The target was 7,8-dihydroneopterin aldolase from Alteromonadaceae.

Target sequence: MTSPIAHSDRVLIRNLQLDVLIGVYDFERLAPQRVIFEVDLHTDCRPAGLSDNVVDAVNYAQVTDVITKISVASEYQLLEALAEDVATQVLAQFSTVSCIDITIHKPDIMPNDVKVAIAISRTRAAQY

Starting minibinder sequence: QIVDHRAEYLATYDALLAQYSTPASQDLVRKFKEATEKAPLEESDMAMHHFLQLFGRLVEREAQ

Here is the predicted structure of the unmutated complex.
Amino acid sequence: MTSPIAHSDRVLIRNLQLDVLIGVYDFERLAPQRVIFEVDLHTDCRPAGLSDNVVDAVNYAQVTDVITKISVASEYQLLEALAEDVATQVLAQFSTVSCIDITIHKPDIMPNDVKVAIAISRTRAAQY
Amino acid sequence: QIVDHRAEYLATYDALLAQYSTPASQDLVRKFKEATEKAPLEESDMAMHHFLQLFGRLVEREAQ
Repeated sequence: MTSPIAHSDRVLIRNLQLDVLIGVYDFERLAPQRVIFEVDLHTDCRPAGLSDNVVDAVNYAQVTDVITKISVASEYQLLEALAEDVATQVLAQFSTVSCIDITIHKPDIMPNDVKVAIAISRTRAAQY
Repeated sequence: QIVDHRAEYLATYDALLAQYSTPASQDLVRKFKEATEKAPLEESDMAMHHFLQLFGRLVEREAQ
């Protein structure tokens, strides 16, 4: 009866486009490039649905602000490092998020319409 | 086998410097021209592609 993840509900962030300094090539270090975030915030949406009060919800505008501030200030080489930092900070700051799924696309790097992205999933560590 | 398009890319940068006069467009073109001159041959196609995506977005924003 017990599940490791208590919630199937999610708050979704889609098409979050940011200009981020990212990549290992010297030409990638010259200017920020467009990346696109897709984020799933696993949380129980019932309390907000019953109360109609934003204090009971994961505030996706605040999550978006956190992701934006981390990403715009960052100078990581790897998308994996950026995603890890975002996951750590969002889980630390939004206690009702039990798991975060992050996909980051680099749409403007590969010729011939080759699409590249990374995707990670991080679950809140159990409290002792 | 890698085809060498570097001379064509450098000519493209020079044409864009003549065509687009804003400080942002001038700065981006000059940076990528220098990087393309210095890059290993095998990276020059990717660098030009990357530049064109960044420059296209810049021009679109400036036209708004």

Nothing was measured in the lab: every structure and every effect on binding described here was computed.

The first design, L28→K, was predicted to bind much worse than the starting binder. L28, on the binder's second helix, had only grazed target A31, and lysine made no steady contact. Binder A35 gained contact with target F27, but on the third helix H50 lost its hold on target D108 and I109, and R57 stopped packing against target R34. These distant changes suggest that the charged side chain disturbed how the helices sat on the target.

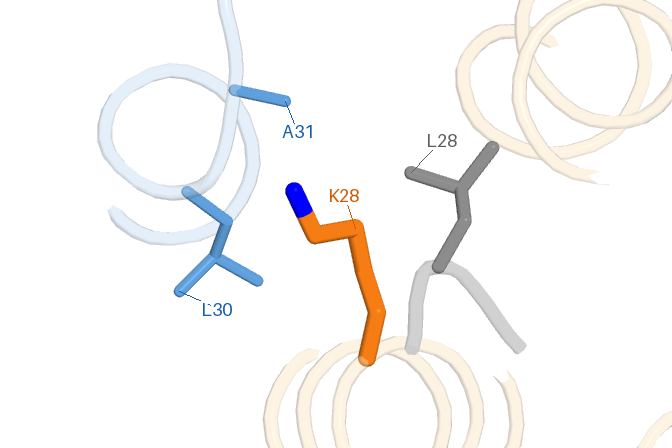
L28→K near target L30 and A31, with the old side chain in gray, the new one in orange and target residues in blue. In every panel, a dashed line is a polar contact in that particular model; only those that persist from model to model count as bonds in the text.

K38→R left predicted binding essentially unchanged. Neither side chain made steady contact with the target from this second-helix position, and the exchange preserved the positive charge. The starting sequence remained the working design.

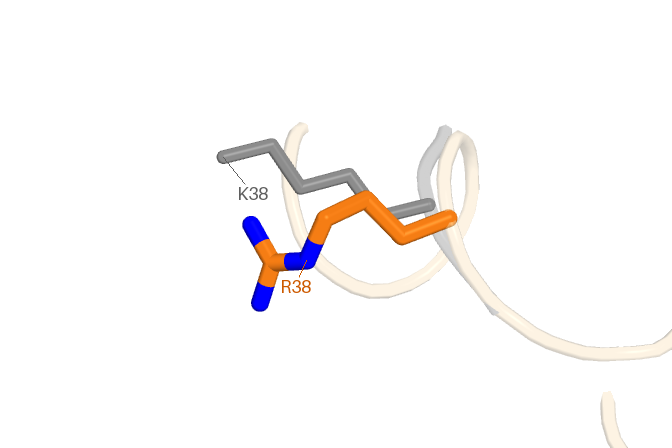
K38→R, with no target residue close enough to be drawn.

H50→L + Q53→D + R57→N, all on the third helix, underperformed in silico and was dropped. Leucine kept the histidine's packing against target F27, Q33 and I109 and added E28, but could not form its hydrogen bond to the D108 backbone. Aspartate gave up the glutamine's contact with target D108, possibly through charge repulsion, and asparagine lost the arginine's salt bridge to target D19. The loss could not be assigned to any one mutation.

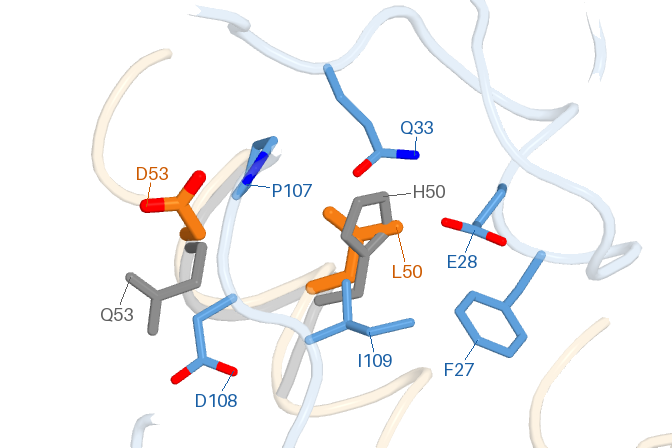
H50→L + Q53→D with target F27, E28, Q33, P107, D108 and I109.

F32→L + R57→N + R61→Q produced a large predicted loss, and no reliable binding arrangement was found. In the working design, binder F32 lay against target F27 and L30, while R57 paired with target D19 and R61 lay at the edge of that residue. Shrinking a hydrophobic contact and removing positive charge near the aspartate could both have contributed.

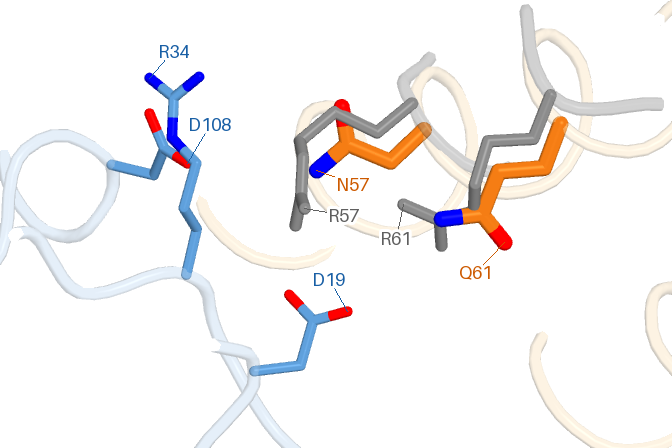
R57→N + R61→Q near target D19, R34 and D108.

K31→V was expected to reduce affinity sharply, and the binder could not be placed on the target with confidence. Binder K31 had only brushed target L30, so the contacts did not explain the result. Valine is branched close to the backbone and favors helices less than lysine does, which may have unsettled the second helix.

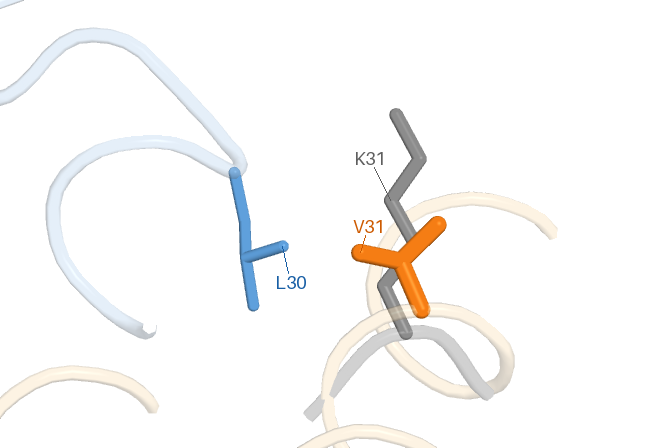
K31→V beside target L30.

T36→M + A47→Q + Q53→K outperformed the starting binder in silico and became the working design. Position 36 made no steady target contact with either side chain. Glutamine at 47 packed on target F27, as alanine had, and lysine at 53 kept the contact with target D108, while binder H50 lost its hydrogen bond to that residue's backbone. A longer side chain over the aromatic ring and a positive charge beside the aspartate were both plausible benefits, but neither was tested alone.

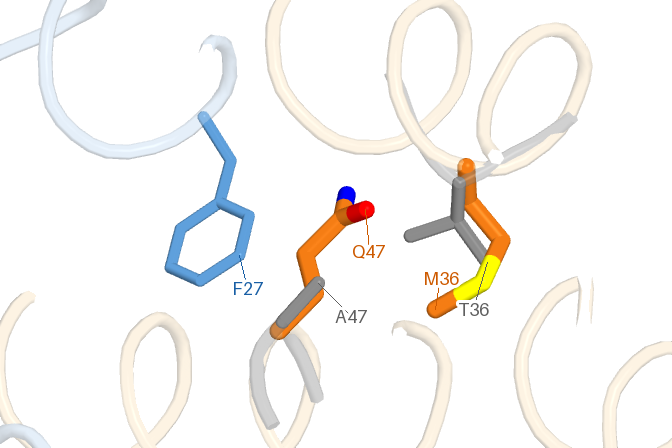
A47→Q + T36→M, shown with target F27.

With A35→F + R57→Y + R61→I, predicted binding was greatly reduced and the modelled complex was too uncertain to interpret. In the working design, both R57 and R61 formed salt bridges with target D19, which neither tyrosine nor isoleucine can do. Binder A35 had just reached target L30, and a phenylalanine there may also have been too bulky.

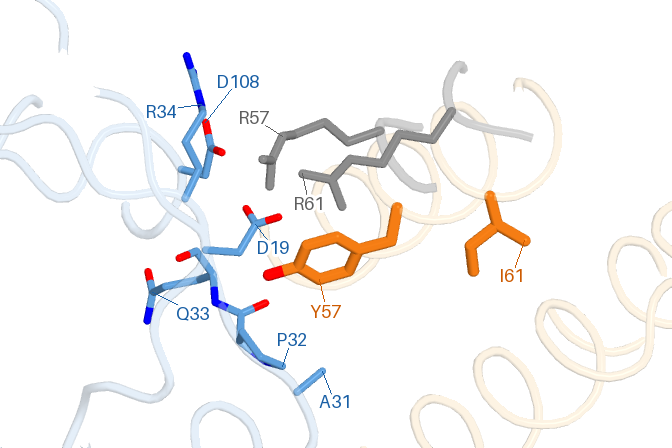
R57→Y + R61→I laid onto the working design's pose, with target D19, A31, P32, Q33, R34 and D108.

E43→L + K53→N + R57→Y was predicted to bind much worse. Leucine packed on target Y25 as glutamate had, and asparagine kept the contact with target D108 while adding a hydrogen bond to its backbone. Tyrosine still lay against target R34, but the salt bridge from position 57 to D19 was gone. Since the packing partners were preserved, the removal of positive charge near the target's aspartates was a likely contributor.

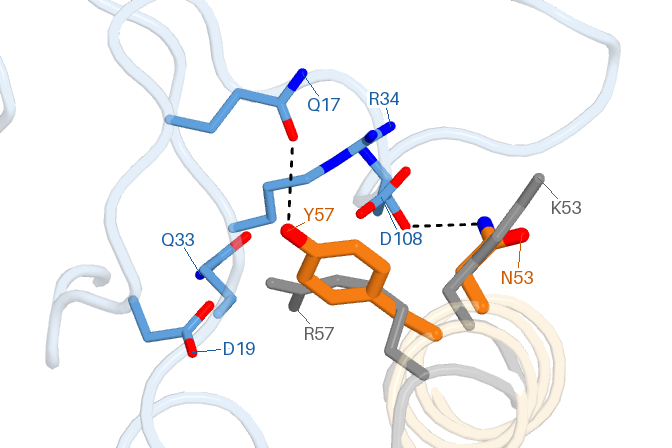
R57→Y + K53→N among target Q17, D19, Q33, R34 and D108.

Q47→A + K53→R + L54→F gave a predicted loss. Alanine still touched target F27. Arginine formed a salt bridge with target D108, but also brought its charge close to the positive target R34. Phenylalanine at 54 left target Q33 for A31 and P32, and binder M46 and H50 both lost contact with target I109. The larger ring may have shifted the helix, although the other two mutations could also have been responsible.

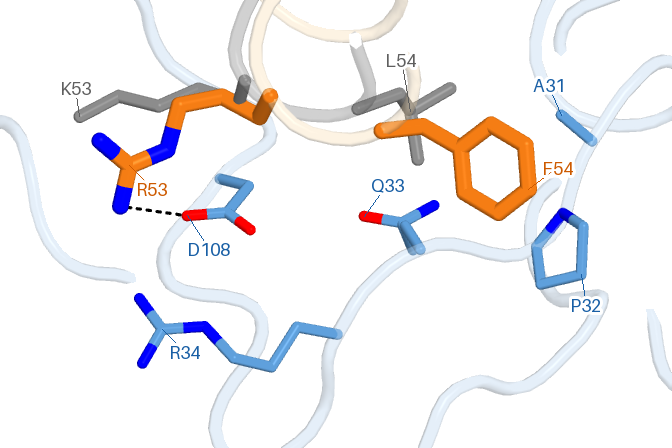
L54→F + K53→R with target A31, P32, Q33, R34 and D108.

K31→E + M46→L + R57→F underperformed by a wide margin in silico and yielded no dependable model of the complex. Binder M46 had packed against target Y25, F27, I109 and M110, and leucine has a shorter reach. The design also reversed the charge at position 31, near target L30, and removed the group that paired position 57 with target D19. Any of these could have mattered.

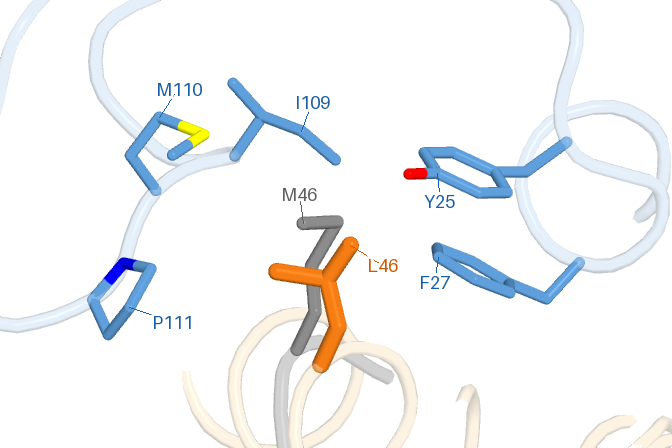
M46→L with target Y25, F27, I109, M110 and P111.

R57→Q on its own was expected to reduce affinity. Glutamine kept the packing against target R34, avoided the arginine's like-charge approach to it, and formed a hydrogen bond with target D108. Binder H50 also regained its bond to the D108 backbone. The salt bridge to target D19 was lost, however, which suggested that the charge at 57 was worth more than these neutral interactions. This agreed with the earlier designs that had replaced R57.

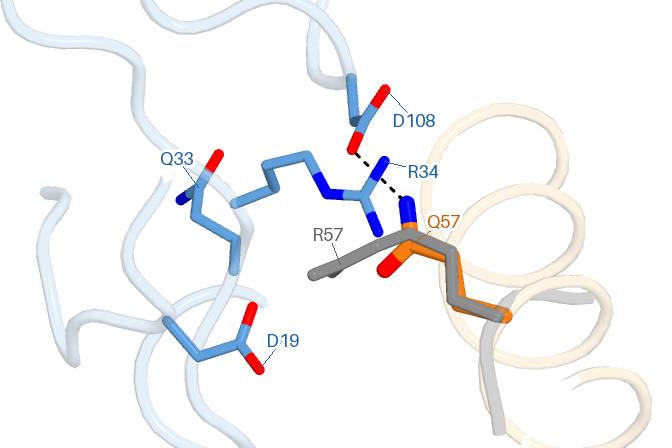
R57→Q with target D19, Q33, R34 and D108.

M46→L, this time alone, made no appreciable difference to predicted binding and was not carried forward. Leucine held on to target Y25 and F27 but no longer reached I109 or M110, while binder H49 gained a hydrogen bond to the target D108 backbone. The methionine's extra reach therefore seemed dispensable. The large loss with K31→E + M46→L + R57→F more likely arose from the other two mutations or from the combination.

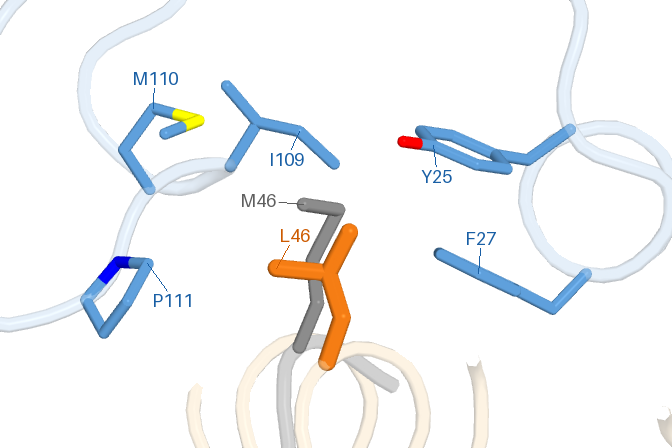
M46→L beside target Y25, F27, I109, M110 and P111.

H50→F improved predicted binding and was added to the working design. Phenylalanine retained the histidine's contacts with target F27, Q33 and I109 and extended to E28. Binder H49 gained a hydrogen bond to the target D108 backbone, and M46 drew away from I109 and M110. A larger, nonpolar ring probably suited the space between target F27 and I109 better than the polar imidazole did. Leucine had reached the same residues in an underperforming design, but only alongside two other mutations.

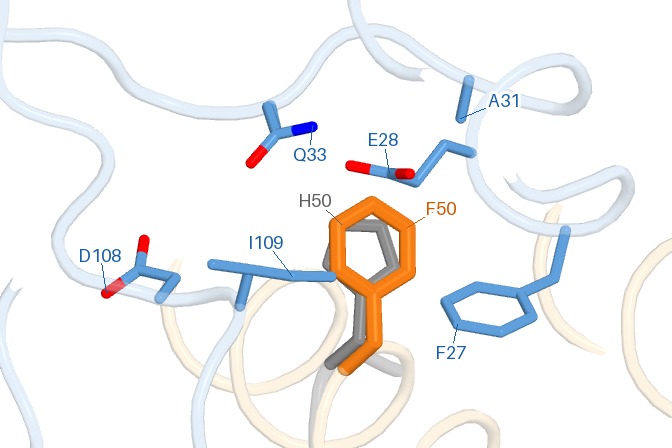
H50→F among target F27, E28, A31, Q33, D108 and I109.

L28→K + F50→H + R61→K resulted in a large predicted loss. Lysine at 28 only skimmed target A31, as leucine had. Histidine gave up the contact with target E28, and lysine at 61 failed to keep the arginine's salt bridge to target D19. Binder H49 also lost its bond to the D108 backbone, and L54 left target Q33. The result agreed with the separate tests of L28→K and H50→F, so the effect of R61→K remained unknown.

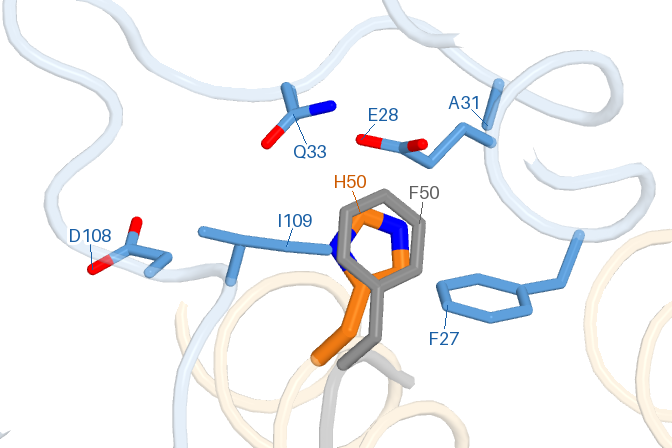
F50→H with target F27, E28, A31, Q33, D108 and I109.

E43→M + Q47→N + F50→Y was predicted to bind far worse. Methionine kept the contact with target Y25 and added F27, whereas the shorter asparagine at 47 nearly lost F27. Tyrosine matched the phenylalanine's packing and added a hydrogen bond to the target A31 backbone. The contacts did not account for so large a loss, although weaker coverage of F27 from position 47 or the cost of burying a hydroxyl may have contributed.

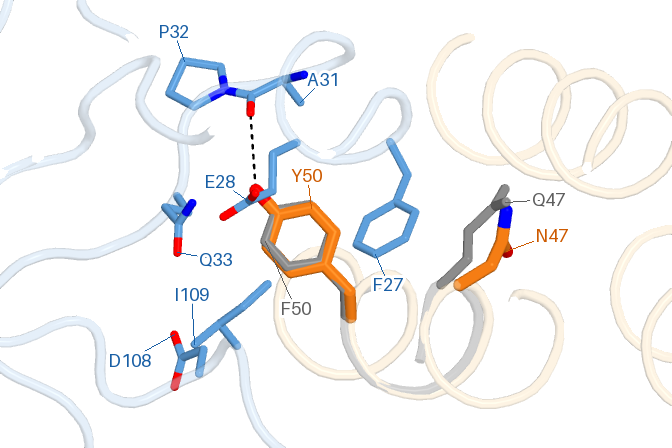
F50→Y + Q47→N with target F27, E28, A31, P32, Q33, D108 and I109.

For K53→N + L54→I + R57→N, predicted binding was reduced. Asparagine at 53 again bonded to the target D108 backbone, while binder H49 lost its own bond there. Isoleucine made only glancing contact with target A31, P32 and Q33, where leucine had packed on Q33. In this working design R57 formed its salt bridge with D108 instead of D19, and asparagine scarcely reached D108 or R34. Looser packing and lost positive charge were both plausible causes.

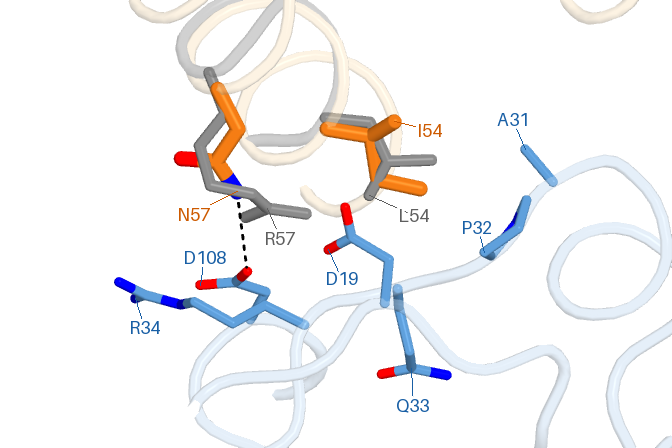
R57→N + L54→I near target D19, A31, P32, Q33, R34 and D108.

Q47→R performed about as well as the working design in silico and was not adopted. Arginine kept the packing on target F27 and added a salt bridge to target D26. At the same time, binder E43 lost contact with target Y25 and came close to the like-charged D26, which may have offset the new pairing.

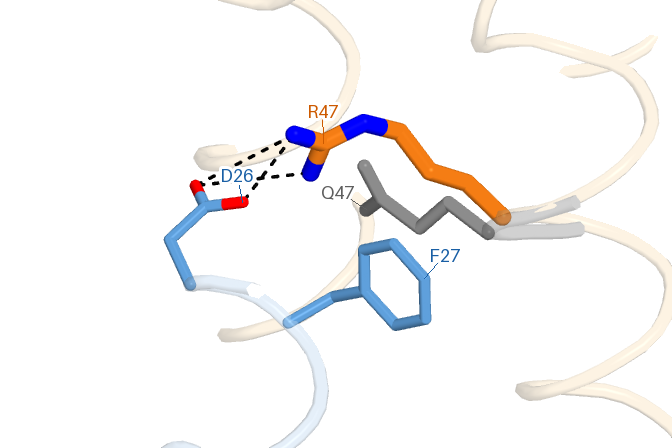
Q47→R with target D26 and F27.

The best design overall carried T36→M + A47→Q + H50→F + Q53→K. It was predicted to bind far better than the starting binder, and its interface was modelled with confidence.

Final sequence: QIVDHRAEYLATYDALLAQYSTPASQDLVRKFKEAMEKAPLEESDMQMHFFLKLFGRLVEREAQ

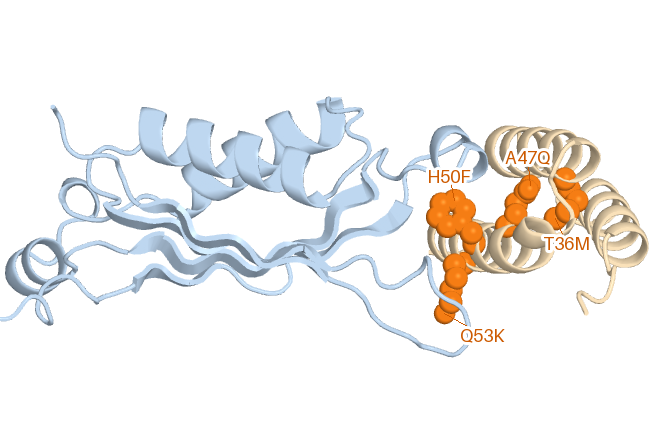
The whole final complex, with the target in pale blue, the binder in pale orange and the side chains that differ from the start as orange spheres.

The predictions favored a binder whose third helix lay across the target's Y25–F27 and D108–P111 stretches. At its center, position 50 did best with phenylalanine, a nonpolar ring against target F27, E28, Q33 and I109. Around it, binder E43 and M46 covered target Y25, M46 and Q47 covered F27, and L54 met Q33. Leucine also served at 46, and arginine at 47. Binder H49 packed on target M110 and P111 and bonded to the backbone of D108 and M110, while F32 contributed from the second helix by packing on target L30.

Toward the end of the third helix, the predictions favored long, positively charged side chains facing target D19 and D108: lysine at 53 and arginine at 57 and 61. The evidence was strongest for R57, where every design with a replacement lost ground despite the arginine's closeness to target R34. The preferences at 53 and 61 rested on combined mutations.

The predictions argued against neutralizing position 57, and against lysine at 28 or valine at 31, even though those two second-helix positions had little contact with the target. Tyrosine at 50 and phenylalanine or isoleucine at 54 were also disfavored, though only in combinations. An added hydrogen bond or salt bridge did not by itself ensure a predicted gain, particularly when existing packing or charge pairing was lost with it.